User: The target is a DUF6879 domain-containing protein from Actinomycetes: MQPPAREALAQARQSAVHLELRDAYTLDDPGYIAWQHGARLDRDERAAWWNGWHDAVRDAVDRGVTVRRARVVSEPISDYVAYEYDITFTNVAAGEAVRWLPRRRATGLALPSTDFWVFDGERVLLHHFTGHGELDENGREYTADPGLVKLCVDAFDAVWERATPHENYRPR

The starting design is a 67-residue minibinder: MKKRIKIEHIQIIGDEEVSKKITEEDILEEFKKTYPDAEDDEKEVVFIIDEEGKENVILVKAKLVEE

The two are predicted to dock like this:
């Protein structure tokens, strides 16, 4: 079984970048369901939203690793993306830099067909999803294949340079 | 296997008295239904309970622990 991103992040030395390409993921996620019914996070109540992912990011950033996340989204945004937007402050609080790119502004880019991480510019973790948005049972694929690494690095960089920082993004 | 739920946080929208009707066994059952792999990381479960025409949302942050 291939390890989750948090384990790969723990071993990163310089950088971790993540490209997210879907407008929806796990729709039966309890946090999303609660949000659909009116729940909102209190930024000041960290115990409510800080979890093991935030610990992993904080540790990596404290080691000097840069952690960047780019979200390519269709506008008008889905309810799921609206939920992600509302909780992205938690990623920023842990030390991630997060940017947003409307898909309309990405049509000229060569992007991989699925979400990925790149660690240290050397290793790619692909996330393969079912047609329903859930990570497939064997959906993690690690590779250092030079062609795929280059494709993912170039794709992330192209999105990143065009994307809007989270604090300046106004979802439509 | 002797596992139980450790509750880390509860968020309530609605009547707090409704949330008191949710037991640790209810949370464990929902946890196992939602996460059948029985991981010990922190996870969330949600209960949507209508009582007298009012919707109550209880979001529980919990983890499995050994007894």
């Amino acid at each position: 079984m291939q390890p989750p991103a948090r384990e790969a992040l723990a071993q990163a030395r310089q950088s971790a970048v993540h490209l997210e390409l879907r407008d929806a993921y796990t729709l039966d996620d309890p946090g999303y369901i609660a949000w659909q019914h009116g729940a909102r996070l209190d930024r000041d109540e960290r115990a409510a939203w800080w979890n093991g992912w935030h610990d992993a990011v904080r540790d990596a950033v404290d080691r000097g690793v840069t952690v960047r996340r780019a979200r390519v989204v269709s506008e008008p945004i889905s309810d799921y993306v609206a939920y992600e937007y509302d909780i992205t402050f938690t990623n920023v609080a842990a030390g991630e830099a997060v940017r947003w790119l409307p898909r309309r502004r990405a049509t000229g880019l060569a992007l991989p067909s699925t979400d990925f991480w790149v660690f240290d510019g050397e290793r790619v973790l692909l996330h393969h999803f079912t047609g329903h948005g859930e990570l497939d049972e064997n959906g993690r694929e690690y590779t250092a294949d030079p062609g795929l690494v280059k494709l993912c690095v170039d794709a992330f960089d192209a999105v990143w340079e065009r994307a809007t920082p989270h604090e300046n993004y106004r979802p439509r | 296997m002797k596992k139980r739920i450790k509750i880390e946080h509860i968020q309530i929208i609605g009547d707090e008295e409704v949330s008191k009707k949710i037991t640790e066994e209810d949370i464990l059952e929902e946890f196992k239904k939602t996460y059948p792999d029985a991981e010990d990381d922190e996870k969330e479960v949600v209960f949507i309970i209508d009582e007298e025409g009012k919707e109550n949302v209880i979001l529980v942050k919990a983890k499995l622990v050994e007894e």

Where do they meet?

Model: The structures and binding outcomes here all come from computational prediction, not measurement. The binder lays three strands against the target. Its V46, I48, V57 and L59 cover a helical patch formed by target P30, I33, A34 and H37. Binder H9 hydrogen-bonds to target E45, and binder E55 to target H37. Binder Q11 and K61 bond to the target's backbone, while binder D41 forms a salt bridge with target R6.

User: Binder I13, on the first strand, rests against target G38 and A39, while binder V60 has no lasting contact. Would I13V/V60I hurt the binder's grip?

Model: No, it is predicted to improve it, and both mutations carry forward. The smaller V13 touches only target A39, I60 still makes no steady contact, and the salt bridge to target R6 disappears. These contacts don't explain the gain, and neither mutation can be credited alone.

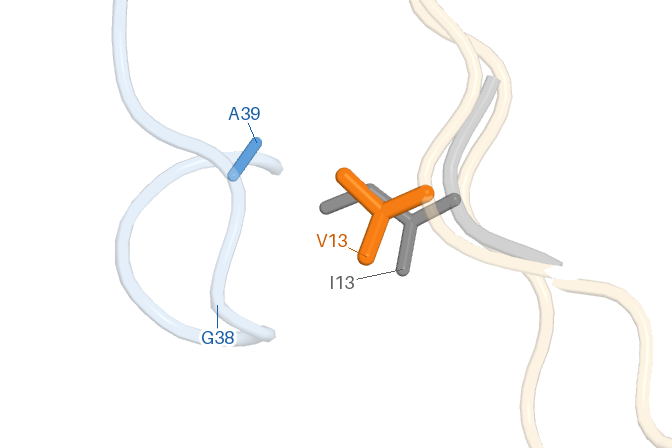
Binder I13V near target G38 and A39, with the old side chain gray, the new one orange and target residues blue. Each close-up shows one of several predicted models, with close polar atoms joined by dashes; the description keeps to bonds found in a majority of the models.

User: Binder I48 lies against target H37, and binder K61 hydrogen-bonds to the backbone of target A47 and W50. How does I48H/K61Y stack up against the best design so far?

Model: Far behind it in predicted binding, with no reliable placement on the target. Histidine makes a hydrophobic contact more polar, and tyrosine lacks lysine's ammonium group, which suits backbone carbonyls. Either could be responsible.

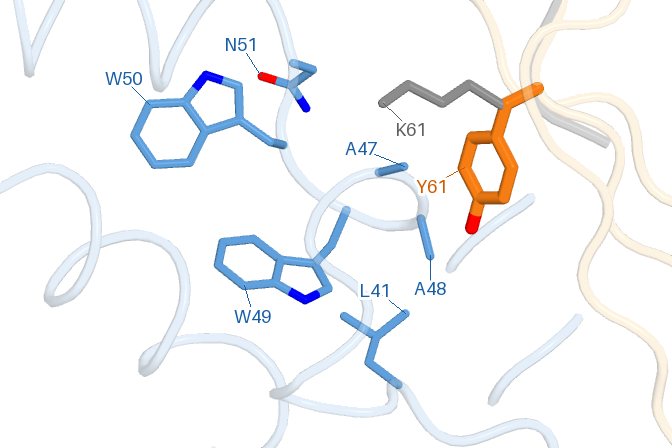
Binder K61Y, laid onto the earlier design's pose, near target A47, A48, W49 and W50.

User: Binder V13 touches target A39, and E42, in a binder loop, grazes target W50 and N51. Is V13N/E42L going to bind worse?

Model: Yes, worse, according to the prediction. N13 still meets target A39, but L42 has no stable contact, and binder H9 loses its packing against target E45. Asparagine may suit alanine's methyl group less well than valine does, though this trial cannot separate the mutations.

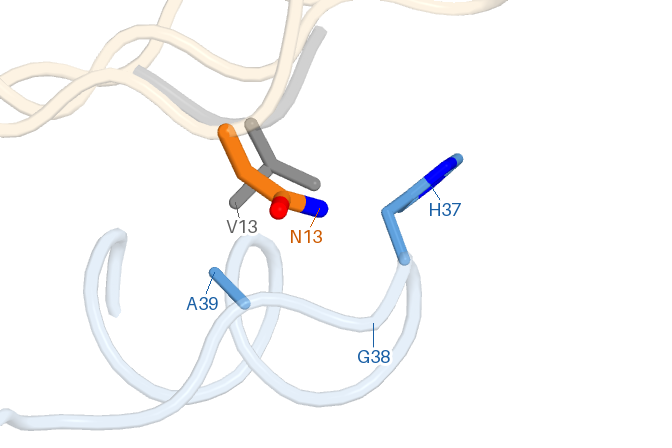
Binder V13N beside target H37, G38 and A39.

User: Binder H9 hydrogen-bonds to target E45 and also lies against A47 and A48, while binder Y35 brushes target P30. What does H9E/Y35V do to affinity?

Model: It sharply reduces predicted affinity, leaving the binding arrangement uncertain. E9 would put a negative charge beside target E45, so repulsion is plausible, although losing the tyrosine ring may contribute.

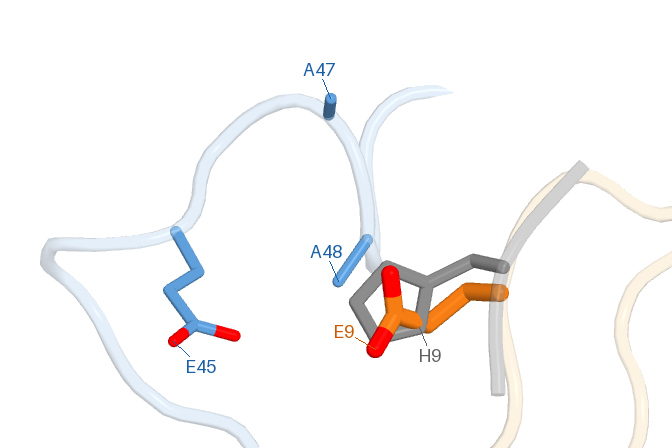
Binder H9E beside target E45, A47 and A48.

User: D26, on the binder's second helix, makes no consistent target contact. What is your best estimate: does D26M strengthen, weaken or preserve binding?

Model: It roughly preserves it, by this computed estimate. Methionine doesn't engage the target either, which probably explains why removing the charge matters little. The best design so far keeps D26.

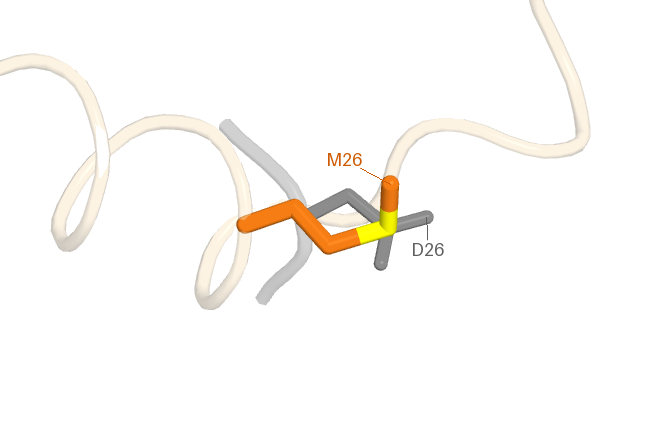
Binder D26M, with no target residue close enough to draw.

User: L59, on the binder's third strand, sits against target P30, G31 and A34. Would L59F hurt the grip?

Model: Yes, it is expected to weaken binding greatly. F59 touches the same residues, while binder E44 now lies near the similarly charged target D29. A rigid ring may fit this close-set surface poorly, and charge repulsion could add to the cost.

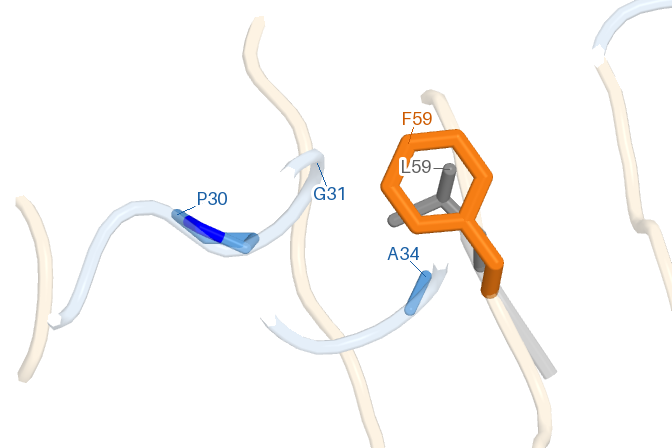
Binder L59F beside target P30, G31 and A34.

User: E44, on the binder's second strand, skims target P30, G31 and A48, and binder L59 has the contacts just described. How does E44F/L59I compare with the best design so far?

Model: It falls behind in predicted binding. F44 rests on target A48, and I59 on target A34 and A39. Binder T34 and Y35 gain packing against target P30 and the salt bridge to target R6 returns, but binder V46 loses target I33. Added contacts may not make up for disturbed central packing.

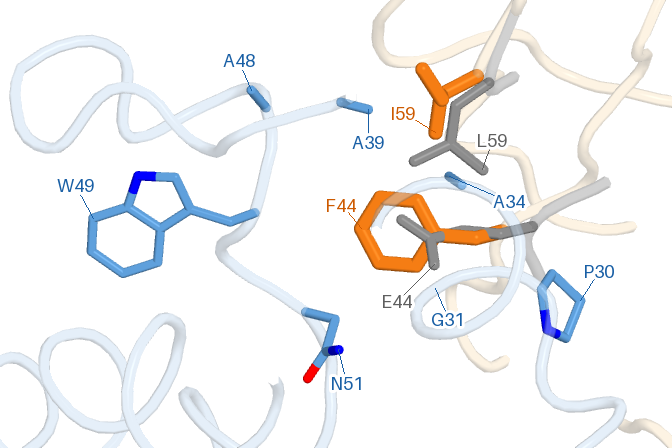
Binder E44F/L59I with target P30, G31, A34, A39 and A48.

User: Binder V57, on the third strand, nestles against target A34 and H37. Is V57Q going to bind worse?

Model: Yes, far worse in the prediction, which finds no dependable binding position. Glutamine is longer and polar, and probably fits badly where a compact hydrophobic group sat.

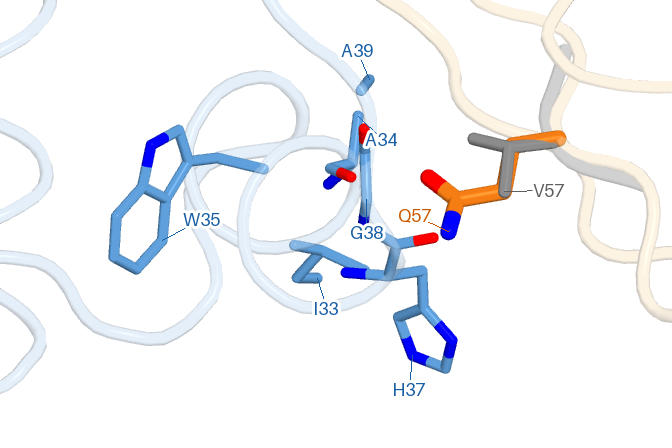
Binder V57Q, laid onto the earlier design's pose, near target I33, A34 and H37.

User: Binder V45, on the second strand, only brushes target P30. What does V45N do to affinity?

Model: Predicted affinity drops steeply, and no convincing complex emerges. So light a contact hardly explains that. Valine favors strands much more than asparagine does, so it may support the sheet that presents neighboring V46 to the target.

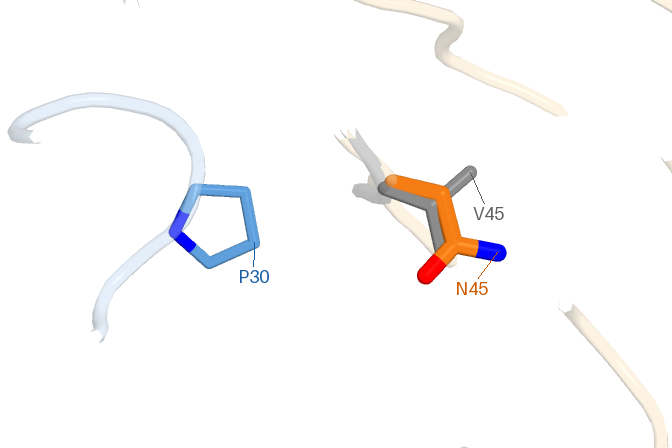
Binder V45N near target P30.

User: Binder E44 still skims target P30, G31 and A48. Would you estimate that E44F alone strengthens, weakens or preserves binding?

Model: It strengthens predicted binding and joins the best design so far. F44 lightly touches those residues plus target W49, and binder E42 gains a hydrogen bond to the backbone of target G52. An uncharged ring may suit this largely nonpolar edge better than a carboxylate. This also points to L59I as the liability in the earlier pair.

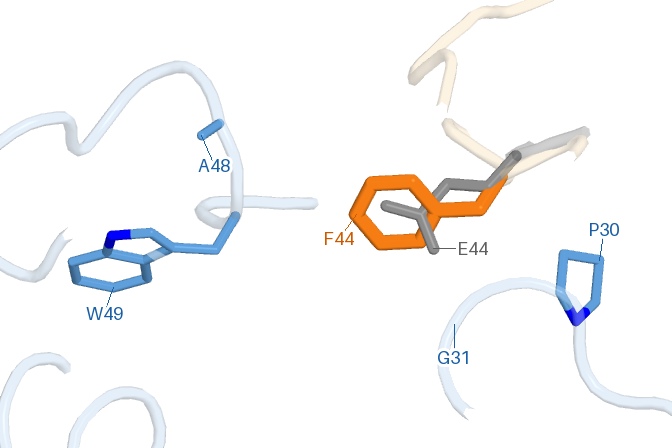
Binder E44F beside target P30, G31, A48 and W49.

User: Next door, binder K43 has no persistent target contact. Would K43H hurt the grip?

Model: No, the modelled grip improves, so H43 is carried forward. It has no persistent contact either, so the contacts leave this gain unexplained. An indirect effect on the binder's second strand is possible.

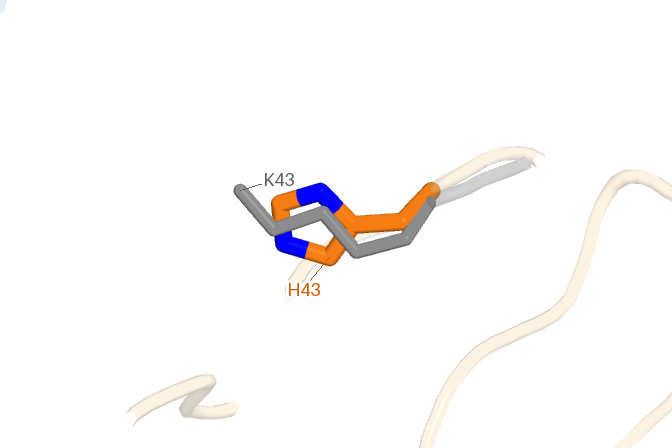
Binder K43H, with no target residue near enough to show.

User: Binder L59 now rests on target A34 alone, and binder K61 still bonds to the backbone of target A47 and W50. Where does L59K/K61E stand against the best design so far?

Model: Far behind in predicted binding, without a trustworthy placement. K59 would bring charge onto a nonpolar patch, while E61 cannot donate hydrogen bonds to backbone carbonyls. Both are plausible causes.

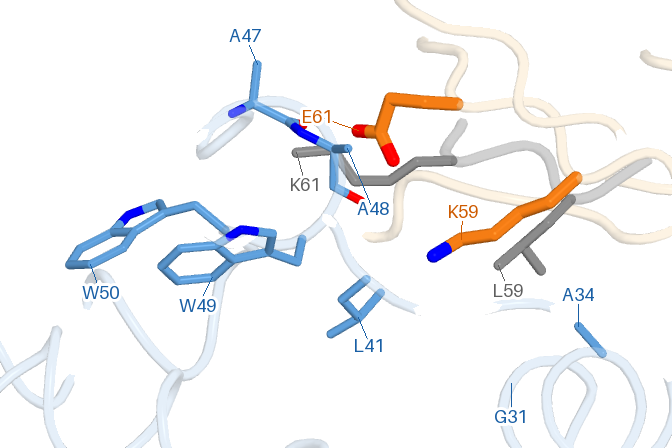
Binder L59K/K61E near target A34, A47 and W50.

User: Binder L59 keeps its place on target A34, then. Is L59I by itself going to bind worse?

Model: Yes, it is predicted to bind far worse. I59 reaches target A34 and A39, but binder V46 and I48 both lose target I33. Isoleucine branches closer to the backbone than leucine, which may change how the whole sheet settles on the helix.

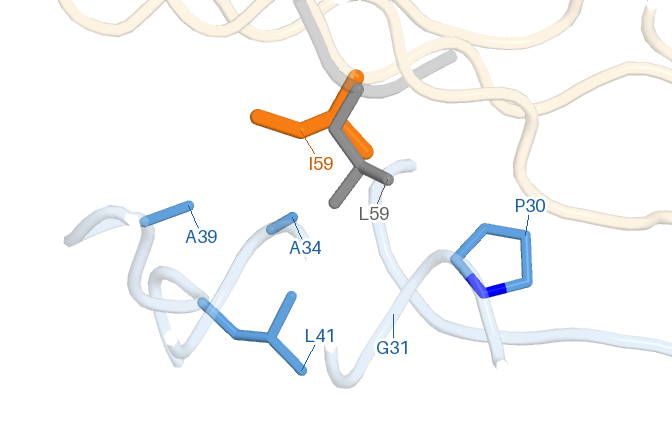
Binder L59I near target P30, G31, A34 and A39.

User: At that same contact with target A34, what does binder L59D do to affinity?

Model: It greatly reduces expected affinity, and the binder has no well-defined position. Burying a carboxylate is probably costly. Since phenylalanine and isoleucine also fare poorly, the site seems to need leucine's shape as well as its hydrophobicity.

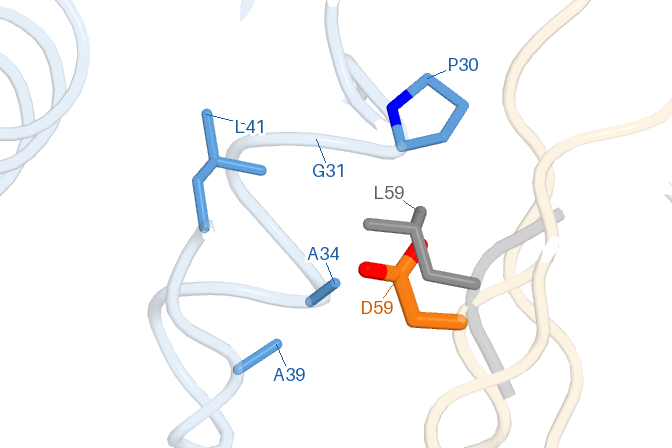
Binder L59D near target P30, G31, A34 and A39.

User: Binder V57 contacts target A34 and H37. By your best estimate, does V57L strengthen, weaken or preserve binding?

Model: It weakens it considerably, by this prediction. L57 keeps both contacts and adds target I33, but binder V46 loses target A34 and binder Y35 loses target P30. Like glutamine, leucine may be too long to let the surrounding surfaces meet.

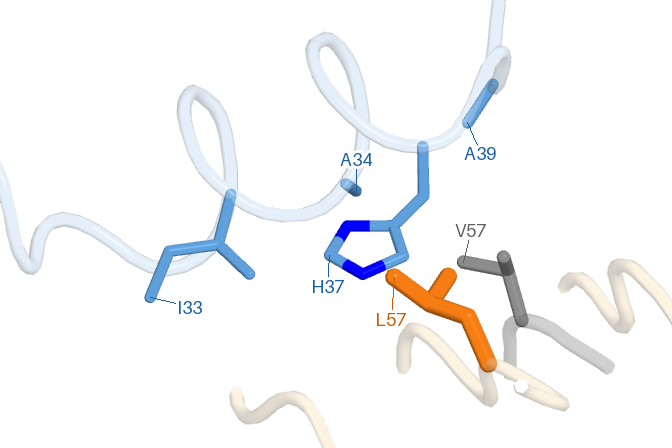
Binder V57L beside target I33, A34, H37 and A39.

User: Binder F44 grazes target P30, G31, A48 and W49, while binder K61 holds the backbone of target A47 and W50. Would F44W/K61Y hurt the grip?

Model: Yes, modelled binding is much weaker, and the binder shifts. W44 presses against target P30 and A48, while Y61 meets target N51 and bonds to the backbone of target G52. New contacts include a salt bridge from binder E39 to target R6, but binder H9 loses its hold on target E45. The bulkier rings may pull the binder away from its original hydrogen bonds, though their separate effects are unknown.

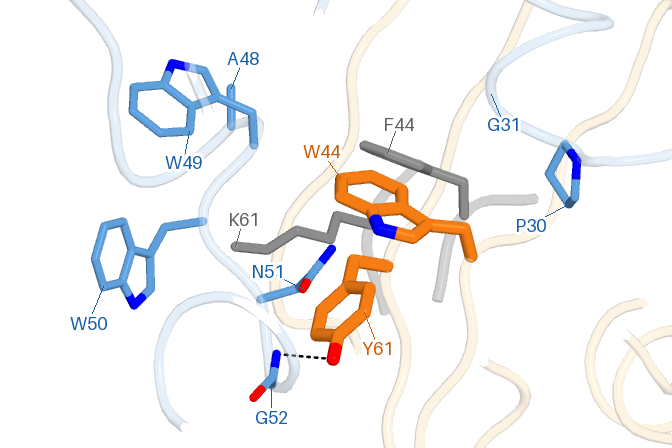
Binder F44W/K61Y with target P30, A48, W50, N51 and G52.

User: K20, on the binder's first helix, has no steady target contact, whereas K61 has those backbone bonds. How does K20S/K61R stack up against the best design so far?

Model: Far behind it on predicted binding. S20 stays out of contact and R61 keeps the bonds to target A47 and W50, but binder D41 loses a hydrogen bond to the backbone of target G52. Arginine's broader tip might disturb that region, or serine might destabilize the binder's helix. The contacts don't settle which.

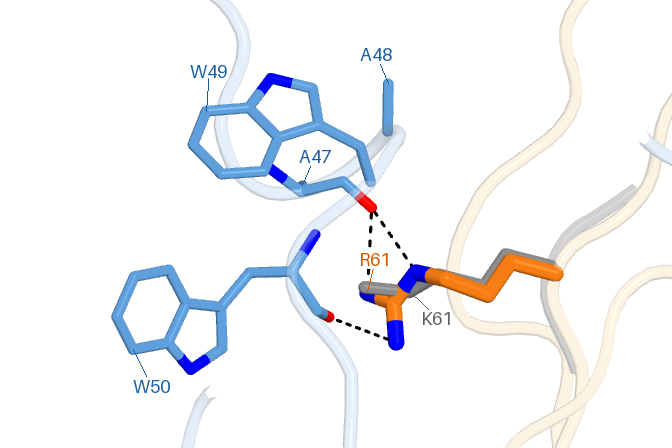
Binder K61R beside target A47, A48, W49 and W50.

User: Which design comes out best overall?

Model: The one carrying I13V/K43H/E44F/V60I, which has a confidently modelled interface and is predicted to bind far better than the start.

Its sequence is: MKKRIKIEHIQIVGDEEVSKKITEEDILEEFKKTYPDAEDDEHFVVFIIDEEGKENVILIKAKLVEE

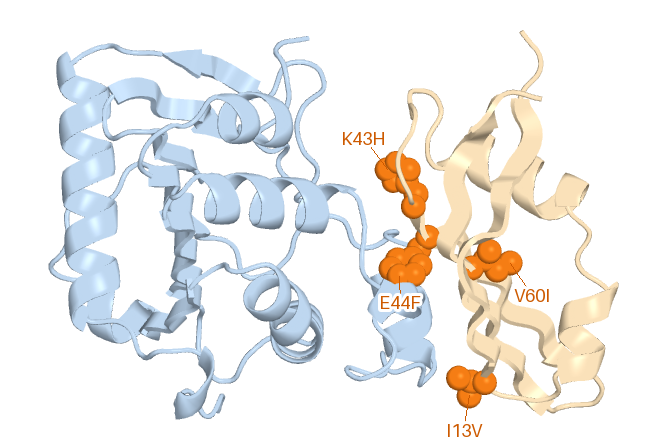
The whole final complex, with the target pale blue, the binder pale orange and side chains that differ from the start as orange spheres.

User: What does this target want from a binder?

Model: The predictions favor a closely fitted hydrophobic sheet, with binder V46, I48, V57 and L59 covering target P30, I33, A34 and H37. Shape appears decisive: compact valine at 57 and leucine at 59 beat every replacement tried, even hydrophobic ones.

Around that center, they favor keeping the hydrogen bonds from binder H9 to target E45 and from binder K61 to the backbone of target A47 and W50, although both positions change only in paired mutations. Binder Q11, D41 and E55 supply further polar contacts, untested by mutation. At the binder's edge, phenylalanine is preferred to glutamate at 44, while H43 and the V13/I60 pair help for unclear reasons.

The predictions argue against polar or bulkier side chains at binder 57 and 59, against asparagine in the strand at 45 and, more tentatively, against acidic residues near target E45 or D29. They also give no reason to pursue extra contacts at the expense of the sheet's packing on target I33 and A34.